The target was a DUF3572 domain-containing protein from Rhodobacterales, and the sequence used may represent a single domain of it. The binding site was a largely helical surface bordered by loops, and the binder was a nanobody.

Target sequence: MLQEEAEIVALNALTWLASEGLLDAFQGATGADRSQIAAAAGQPEFLGAVLDFVLMRDDWVQGVCDAQDLPYEGLLRARAALPGGDLPHWT

Starting nanobody: QLQLVESGGGLVQAGGSLRLSCTASGSFNNAGWFRQGPGKEREFVAYINYDGGITYYADSVKGRFTISRDNAKNTLYLQMNSLKSEDTAVYYCAANDPRRRVSLVWGKGTRVTVSS

Folding the sequences together gives this model.
């Protein structure tokens, strides 16, 4: 998966979080307000963090994957194509 | 297959405005604009979801650029105001095909040159 493709997968995931009313939970986890989220949406490092957040819960993973017609393996490949994807996860 | 064609690029003075269009051969899902400046990697500019309810912008263009879409015309737009020399780039539209949402379809690009 190309990095640009993974960026769109992550932006689609961020769109899903906003549509499901989960953006407040994302803001709480990252410390970013809505304008900072919008400003960071073009940064591949931030988009990696969006996918890390979604990966914290199976129901969020299922929702994001269903919304994009994306298999679970595709979500993991998108995470790997973004900065920090090869590093151990921090919980 | 979905095809995308950009138009509206050209030469403009700093402080000026341009409107880019991206005409699709059919309906498309979530979409965005990217750009590649001289000697630089391609970078994100703006994103819009399928119904236009959600948009995201790169920090460098926020407040100056507006992404929009007209789904009746299968067209994506980028209104670029207060143009700067650093906005000089080839601008590409990209969209998810409704049948293969993971796959991005790319246009061939339209050139924008901002002179001082």
């Amino acid at each position: 998966m190309l990095q640009e493709e993974a960026e769109i997968v992550a932006l689609n995931a961020l769109t899903w979080l906003a549509s499901e009313g989960l953006l407040d939970a994302f803001q709480g986890a990252t410390g970013a307000d809505r304008s900072q989220i919008a400003a960071a949406a073009g940064q591949p490092e931030f988009l990696g963090a969006v996918l890390d957040f979604v990966l914290m819960r199976d129901d969020w993973v299922q929702g994001v994957c269903d919304a994009q017609d994306l298999p679970y393996e595709g979500l993991l490949r998108a995470r790997a194509a973004l900065p920090g994807g090869d590093l151990p996860h921090w919980t | 297959q979905l095809q995308l064609v950009e138009s509206g690029g050209g030469l403009v003075q700093a402080g000026g405005s341009l409107r880019l269009s991206c005409t699709a051969s059919g309906s498309f899902n979530n979409a965005g604009w990217f750009r590649q400046g001289p000697g630089k990697e391609r970078e994100f500019v703006a994103y819009i979801n399928y119904d236009g309810g959600i948009t995201y912008y790169a920090d460098s263009v926020k407040g100056r650029f507006t992404i929009s879409r007209d789904n009746a015309k299968n067209t994506l737009y980028l209104q670029m105001n207060s143009l700067k020399s650093e906005d000089t780039a080839v601008y590409y539209c990209a969209a998810n095909d409704p049948r293969r949402r993971v796959s991005l379809v790319w246009g061939k690009g339209t050139r924008v040159t901002v002179s001082s």

Residues are numbered sequentially along each chain, without an antibody numbering scheme, and all changes were made in the binder. Every structure and every effect on binding was computed, not measured.

In the starting model, the nanobody lay along the target helix bearing Ile8, Leu11, Asn12 and Thr15. Its third complementarity-determining region (CDR3) also reached target Ala67, Gln68 and Leu70.

## Candidate 1

Introduced into the starting design, p.Asn30Tyr and p.Val102Tyr produced a predicted loss in binding. Asn30 in CDR1 had hydrogen-bonded to target Asn12, and Val102 in CDR3 had rested against target Leu70. Tyrosine may have been too bulky at either site, but the candidate could not be placed reliably, so its contacts were unknown.

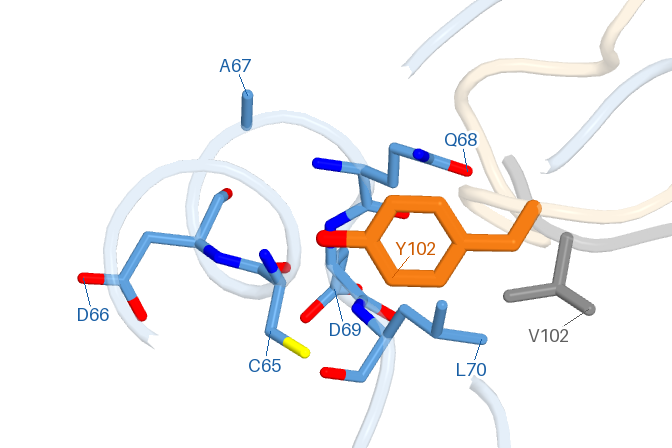
Change p.Val102Tyr is overlaid on the earlier pose near target Gln68 and Leu70, with the old side chain gray, the new one orange and target residues blue. The close-ups each come from a single predicted structure, whose polar contacts are dashed; the text counts only contacts that most of the models share.

## Candidate 2

The pair p.Asn30Ser and p.Leu104Tyr appeared detrimental to modelled binding. Leu104 in CDR3 had packed against target Glu5 and Ile8. No dependable complex emerged, but tyrosine may have crowded that spot, or the shorter serine may have fallen short of target Asn12.

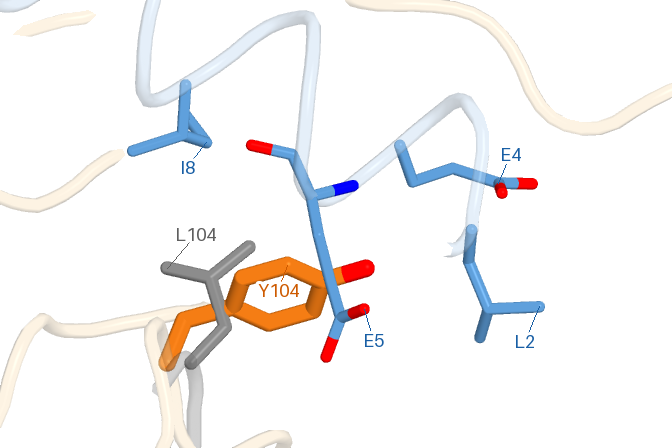
Change p.Leu104Tyr is overlaid near target Glu5 and Ile8.

## Candidate 3

Computationally, the binder carrying p.Tyr56Thr and p.Arg101Leu bound less well than the starting design. Tyr56, at the end of CDR2, had covered target Leu11, Leu14 and Ala41, while Arg101 in CDR3 had hydrogen-bonded to the backbone of target Ala67. The new contacts were uncertain, but threonine offers less nonpolar surface, and a leucine side chain cannot donate a hydrogen bond.

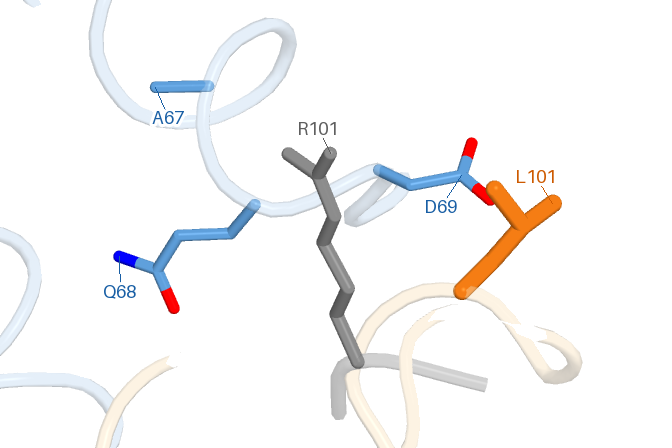
Change p.Arg101Leu is overlaid near target Ala67, Gln68 and Asp69.

## Candidate 4

The p.Tyr47Ile and p.Asn96His variant was predicted to bind less strongly. Tyr47, at the start of CDR2, had lain against target Leu11 and Asn12 and hydrogen-bonded to Asn12 and Thr15. Binder Asn96 in CDR3 had also bonded to target Asn12. The changes may have disrupted this polar network, although the new arrangement was unresolved.

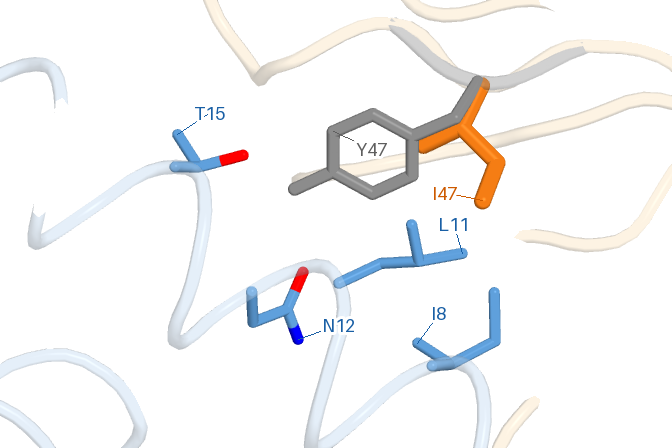
Change p.Tyr47Ile is overlaid near target Leu11, Asn12 and Thr15.

## Candidate 5

Introducing p.Tyr47Asn and p.Leu104His produced a computed loss in binding, with no reliable placement. Asparagine can form hydrogen bonds but lacks the reach and ring of tyrosine. Histidine is more polar than leucine and may have suited target Ile8 less well.

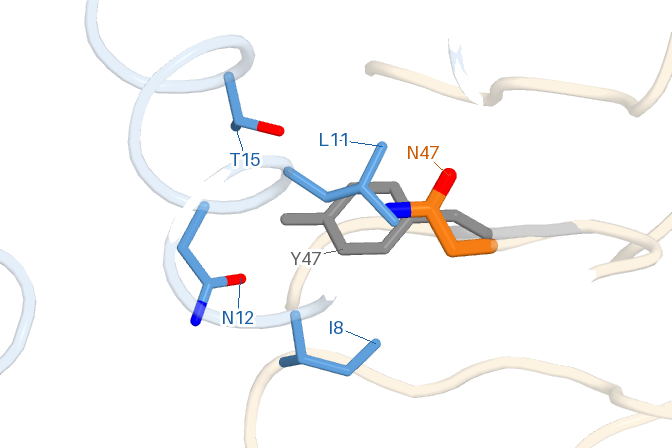
Change p.Tyr47Asn is overlaid near target Leu11, Asn12 and Thr15.

## Candidate 6

Together, p.Tyr47Ile and p.Asn96Thr appeared harmful to predicted binding. Both replaced hydrogen-bond partners of target Asn12, and the resulting interface was undefined. Because candidate 4 also carried Ile47, neither result isolated the effect of position 96.

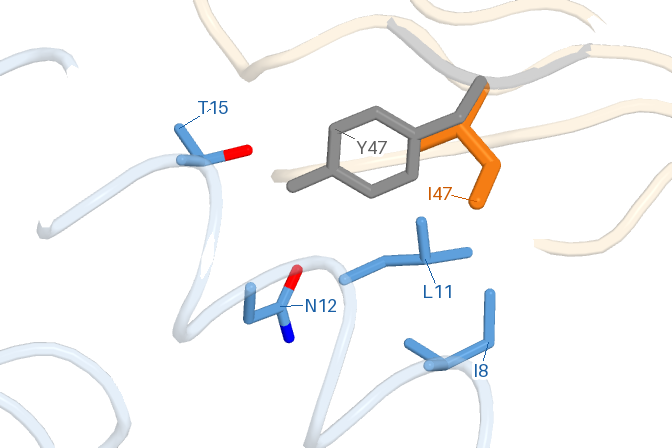
Change p.Tyr47Ile is overlaid beside target Ile8, Leu11, Asn12 and Thr15.

## Candidate 7

In the calculations, the binder carrying p.Ile54Phe and p.Asn96Ser bound unfavorably compared with the starting design. Ile54 in CDR2 had leaned on target Thr15. Phenylalanine may have been too large there, or serine too short to reach target Asn12, but the model was too uncertain to tell.

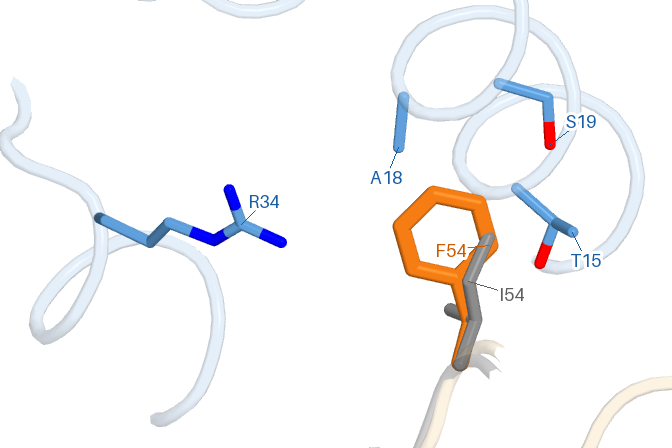
Change p.Ile54Phe is overlaid near target Thr15, Ala18 and Ser19.

## Candidate 8

The p.Asn30Tyr and p.Tyr56Met variant was expected to bind more weakly, and its orientation was unclear. It replaced the compact amide beside target Asn12 with a ring, and the ring over target Leu11 and Leu14 with a flexible chain. Either could have spoiled the fit.

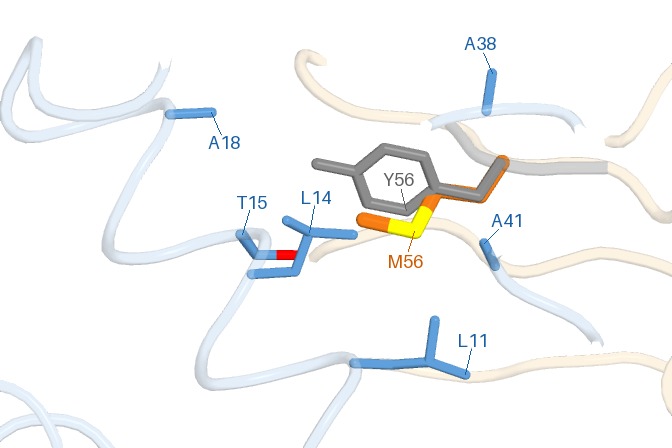
Change p.Tyr56Met is overlaid near target Leu11, Leu14 and Ala41.

## Candidate 9

Made in the starting design, p.Tyr56Thr and p.Val102Asn lowered predicted binding. No new contacts could be assigned with confidence. Both changes reduced the nonpolar surface available for packing, the first opposite target Leu11 and Leu14 and the second opposite target Leu70.

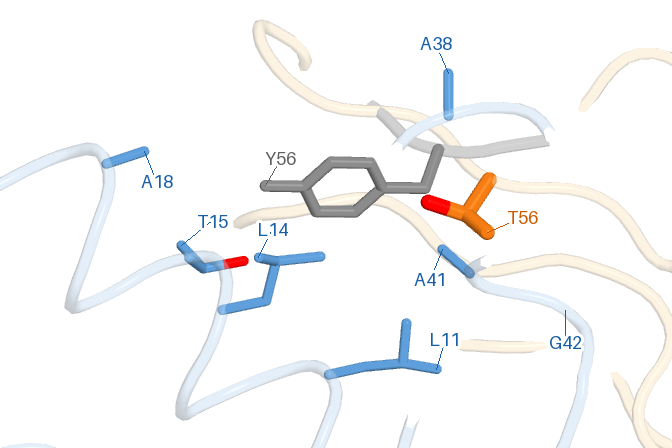
Change p.Tyr56Thr is shown with target Leu11, Leu14 and Ala41.

## Candidate 10

The combination of p.Tyr47Arg and p.Leu104Met appeared detrimental to computed binding and gave no trustworthy geometry. Methionine kept a nonpolar side chain at the position that had met target Ile8. Arginine brought a charge where a ring had met target Leu11, a plausible cost that was not tested alone.

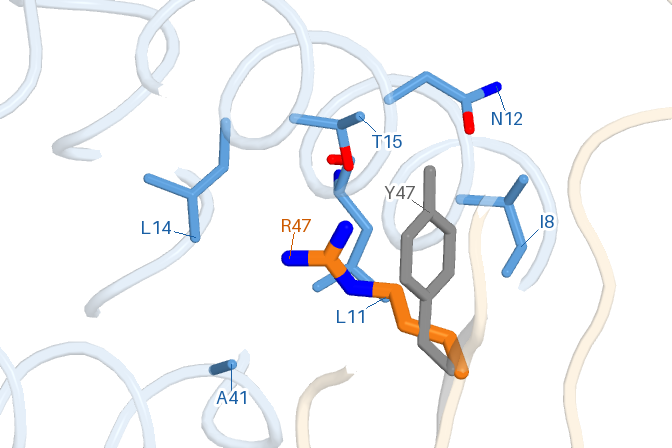
Change p.Tyr47Arg is overlaid near target Leu11, Asn12 and Thr15.

## Candidate 11

Computationally, the binder with p.Tyr47Asn and p.Tyr56Met bound worse than the starting design, which remained the best design so far. Both tyrosines had contacted target Leu11. Removing their rings probably reduced packing there, although the complex could not be modelled reliably.

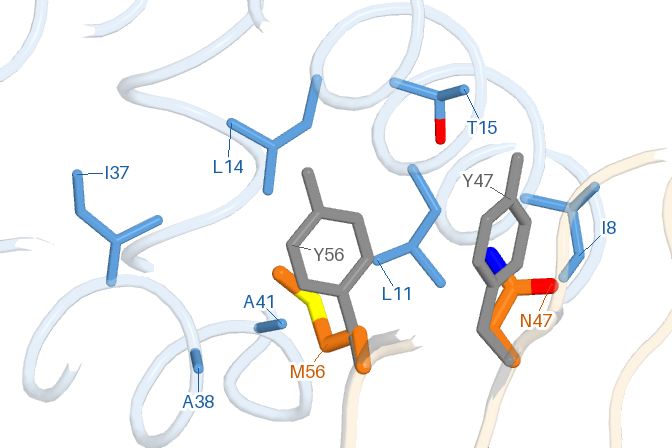
Changes p.Tyr47Asn and p.Tyr56Met are overlaid near target Leu11, Leu14 and Thr15.

## Candidate 12

The p.Asn29Tyr and p.Pro98Glu variant was predicted to bind more strongly. Neither Asn29 in CDR1 nor Pro98 in CDR3 had made a persistent contact with the target. Afterwards, Tyr29 only grazed target Ala67 and Glu98 still had no regular partner, so the contacts did not explain the gain. Both changes were carried forward.

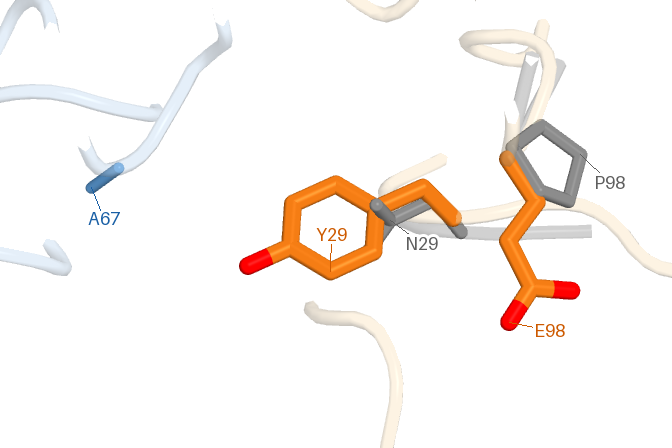
Changes p.Asn29Tyr and p.Pro98Glu are shown with target Ala67.

## Candidate 13

Introduced into candidate 12, p.Tyr29Met and p.Tyr56Leu produced a large predicted loss in binding and left the pose undetermined. Tyr29 had made only a marginal contact, whereas Tyr56 had spanned target Leu11, Leu14 and Ala41. Leucine is also nonpolar but may have covered that patch poorly.

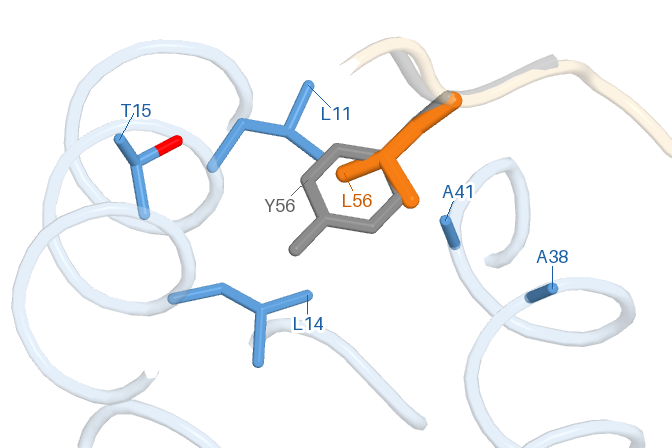
Change p.Tyr56Leu is shown with target Leu11, Leu14 and Ala41.

## Candidate 14

The pair p.Tyr47Phe and p.Tyr56Phe appeared strongly detrimental to modelled binding. Both rings remained and only their hydroxyl groups were removed, yet no convincing complex resulted. Loss of the hydrogen bonds from Tyr47 to target Asn12 and Thr15 was a likely cause, although position 56 may also have contributed.

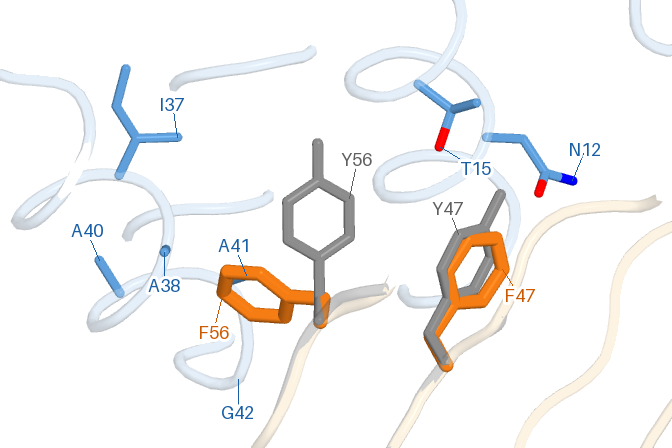
Changes p.Tyr47Phe and p.Tyr56Phe are overlaid near target Asn12, Thr15 and Ala41.

## Candidate 15

By computation, the binder carrying p.Asn30Gln and p.Tyr56Met bound far less well than the best design so far. Its contacts were unresolved. The extra length of glutamine may have misplaced the amide that bonded to target Asn12, and methionine lacked a flat ring to cover target Leu11 and Leu14.

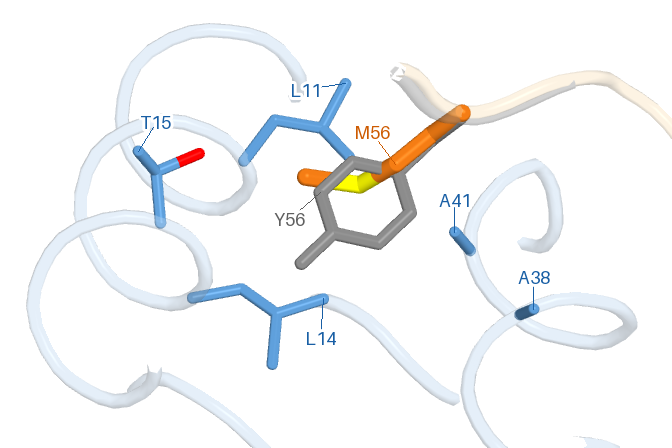
Change p.Tyr56Met is overlaid beside target Leu11, Leu14, Ala38 and Ala41.

## Candidate 16

The p.Ile54Ser and p.Val102Ser variant was predicted to bind much more strongly than candidate 12. Like the valine it replaced, Ser102 packed against target Leu70. It also hydrogen-bonded to the backbone of target Asp69, and its own backbone bonded to that of target Gln68. Ser54 only brushed target Thr15, where isoleucine had packed, and binder Arg101 lost its bond to target Ala67.

A small polar residue at 102 may have let CDR3 settle against the target backbone, although neither change was tested alone. Both were carried forward.

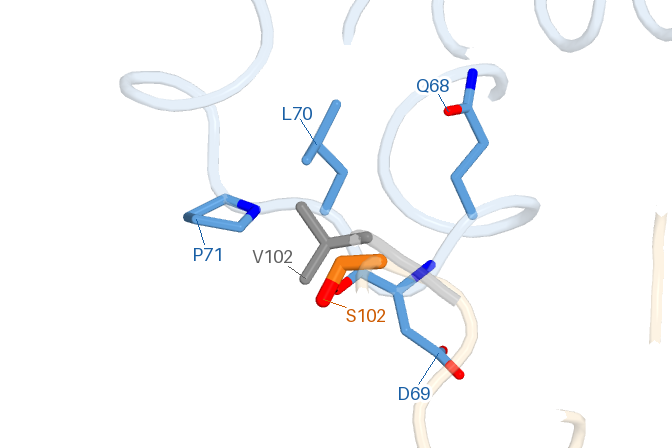
Change p.Val102Ser is shown with target Gln68, Asp69 and Leu70.

## Candidate 17

Introduced into candidate 16, p.Tyr47Trp and p.Asn96Asp produced a large computed loss in binding, with no dependable placement. Both original residues had bonded to target Asn12. Tryptophan is bulkier and lacks the hydroxyl, while aspartate trades a hydrogen-bond donor for a negative charge, so either could have upset that network.

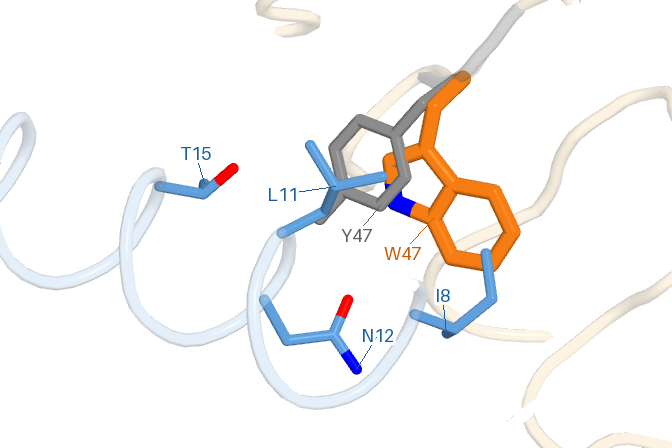
Change p.Tyr47Trp is overlaid near target Leu11, Asn12 and Thr15.

## Candidate 18

Together, p.Tyr29Ala and p.Tyr56Asn appeared highly damaging to predicted binding. In the best design so far, Tyr29 skimmed target Ala67, and Tyr56 covered target Leu11, Leu14, Ala38 and Ala41. The new interface was uncertain, but a short polar asparagine was probably a poor match for that nonpolar patch.

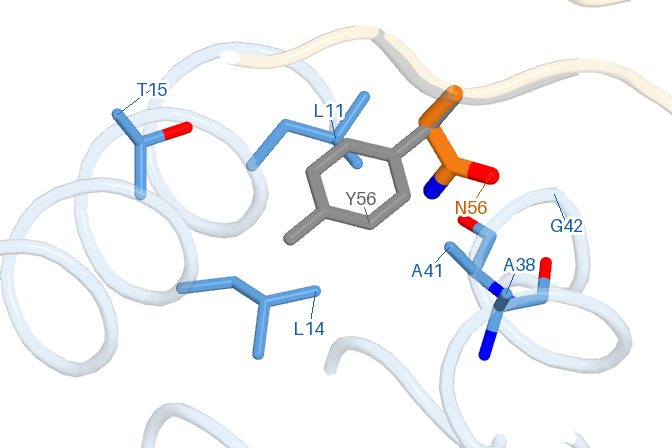
Change p.Tyr56Asn is overlaid near target Leu11, Leu14, Ala38 and Ala41.

## Candidate 19

Computationally, the binder carrying p.Tyr29Phe and p.Asn96Pro bound far worse than the best design so far and could not be positioned reliably. Phenylalanine retained the ring at a position that had lightly touched target Ala67. Proline removed the amide that had bonded to target Asn12 and may also have distorted CDR3.

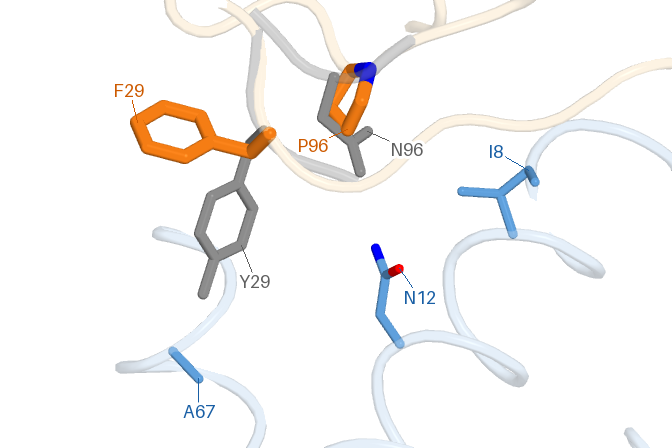
Changes p.Tyr29Phe and p.Asn96Pro are overlaid near target Ile8, Asn12 and Ala67.

## Final design

Candidate 16 was the best design overall, carrying p.Asn29Tyr, p.Ile54Ser, p.Pro98Glu and p.Val102Ser. It was predicted to bind far better than the starting design, and its interface was modelled with moderate confidence.

Final nanobody: QLQLVESGGGLVQAGGSLRLSCTASGSFYNAGWFRQGPGKEREFVAYINYDGGSTYYADSVKGRFTISRDNAKNTLYLQMNSLKSEDTAVYYCAANDERRRSSLVWGKGTRVTVSS

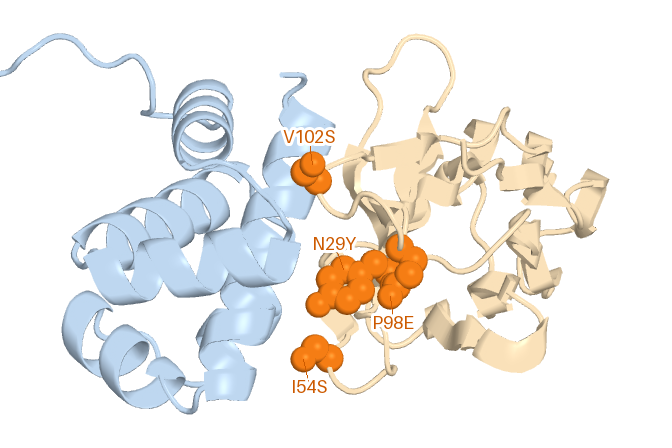
The final complex is shown with the target pale blue, the binder pale orange and the side chains that differ from the start as orange spheres.

## What the predictions favored

The predictions favored a binder that surrounded target Asn12 with hydrogen-bond partners: asparagines at 30 and 96, and a tyrosine at 47 that also reached target Thr15. They also favored tyrosine at 56 over target Leu11, Leu14, Ala38 and Ala41, and leucine at 104 against target Glu5 and Ile8. Binder Phe34, Phe44, Asn49 and Trp106 added packing, and binder Arg42 formed a salt bridge with target Glu4, but these positions were never varied.

Toward the edge of the site, the preferred design had a small polar serine at 102 that engaged the backbone of target Gln68 and Asp69, with binder Arg101 packed alongside. Ser102 was favored in combination with Ser54, and Tyr29 in combination with Glu98.

Every candidate that altered binder position 30, 47, 56, 96 or 104 had weaker predicted binding, even with conservative replacements. Because the changes came in pairs, their individual costs remained uncertain. The predictions nonetheless argued against removing the rings or hydroxyls of binder Tyr47 and Tyr56, against resizing or charging the partners of target Asn12, and against adding bulk at binder positions 54 and 102.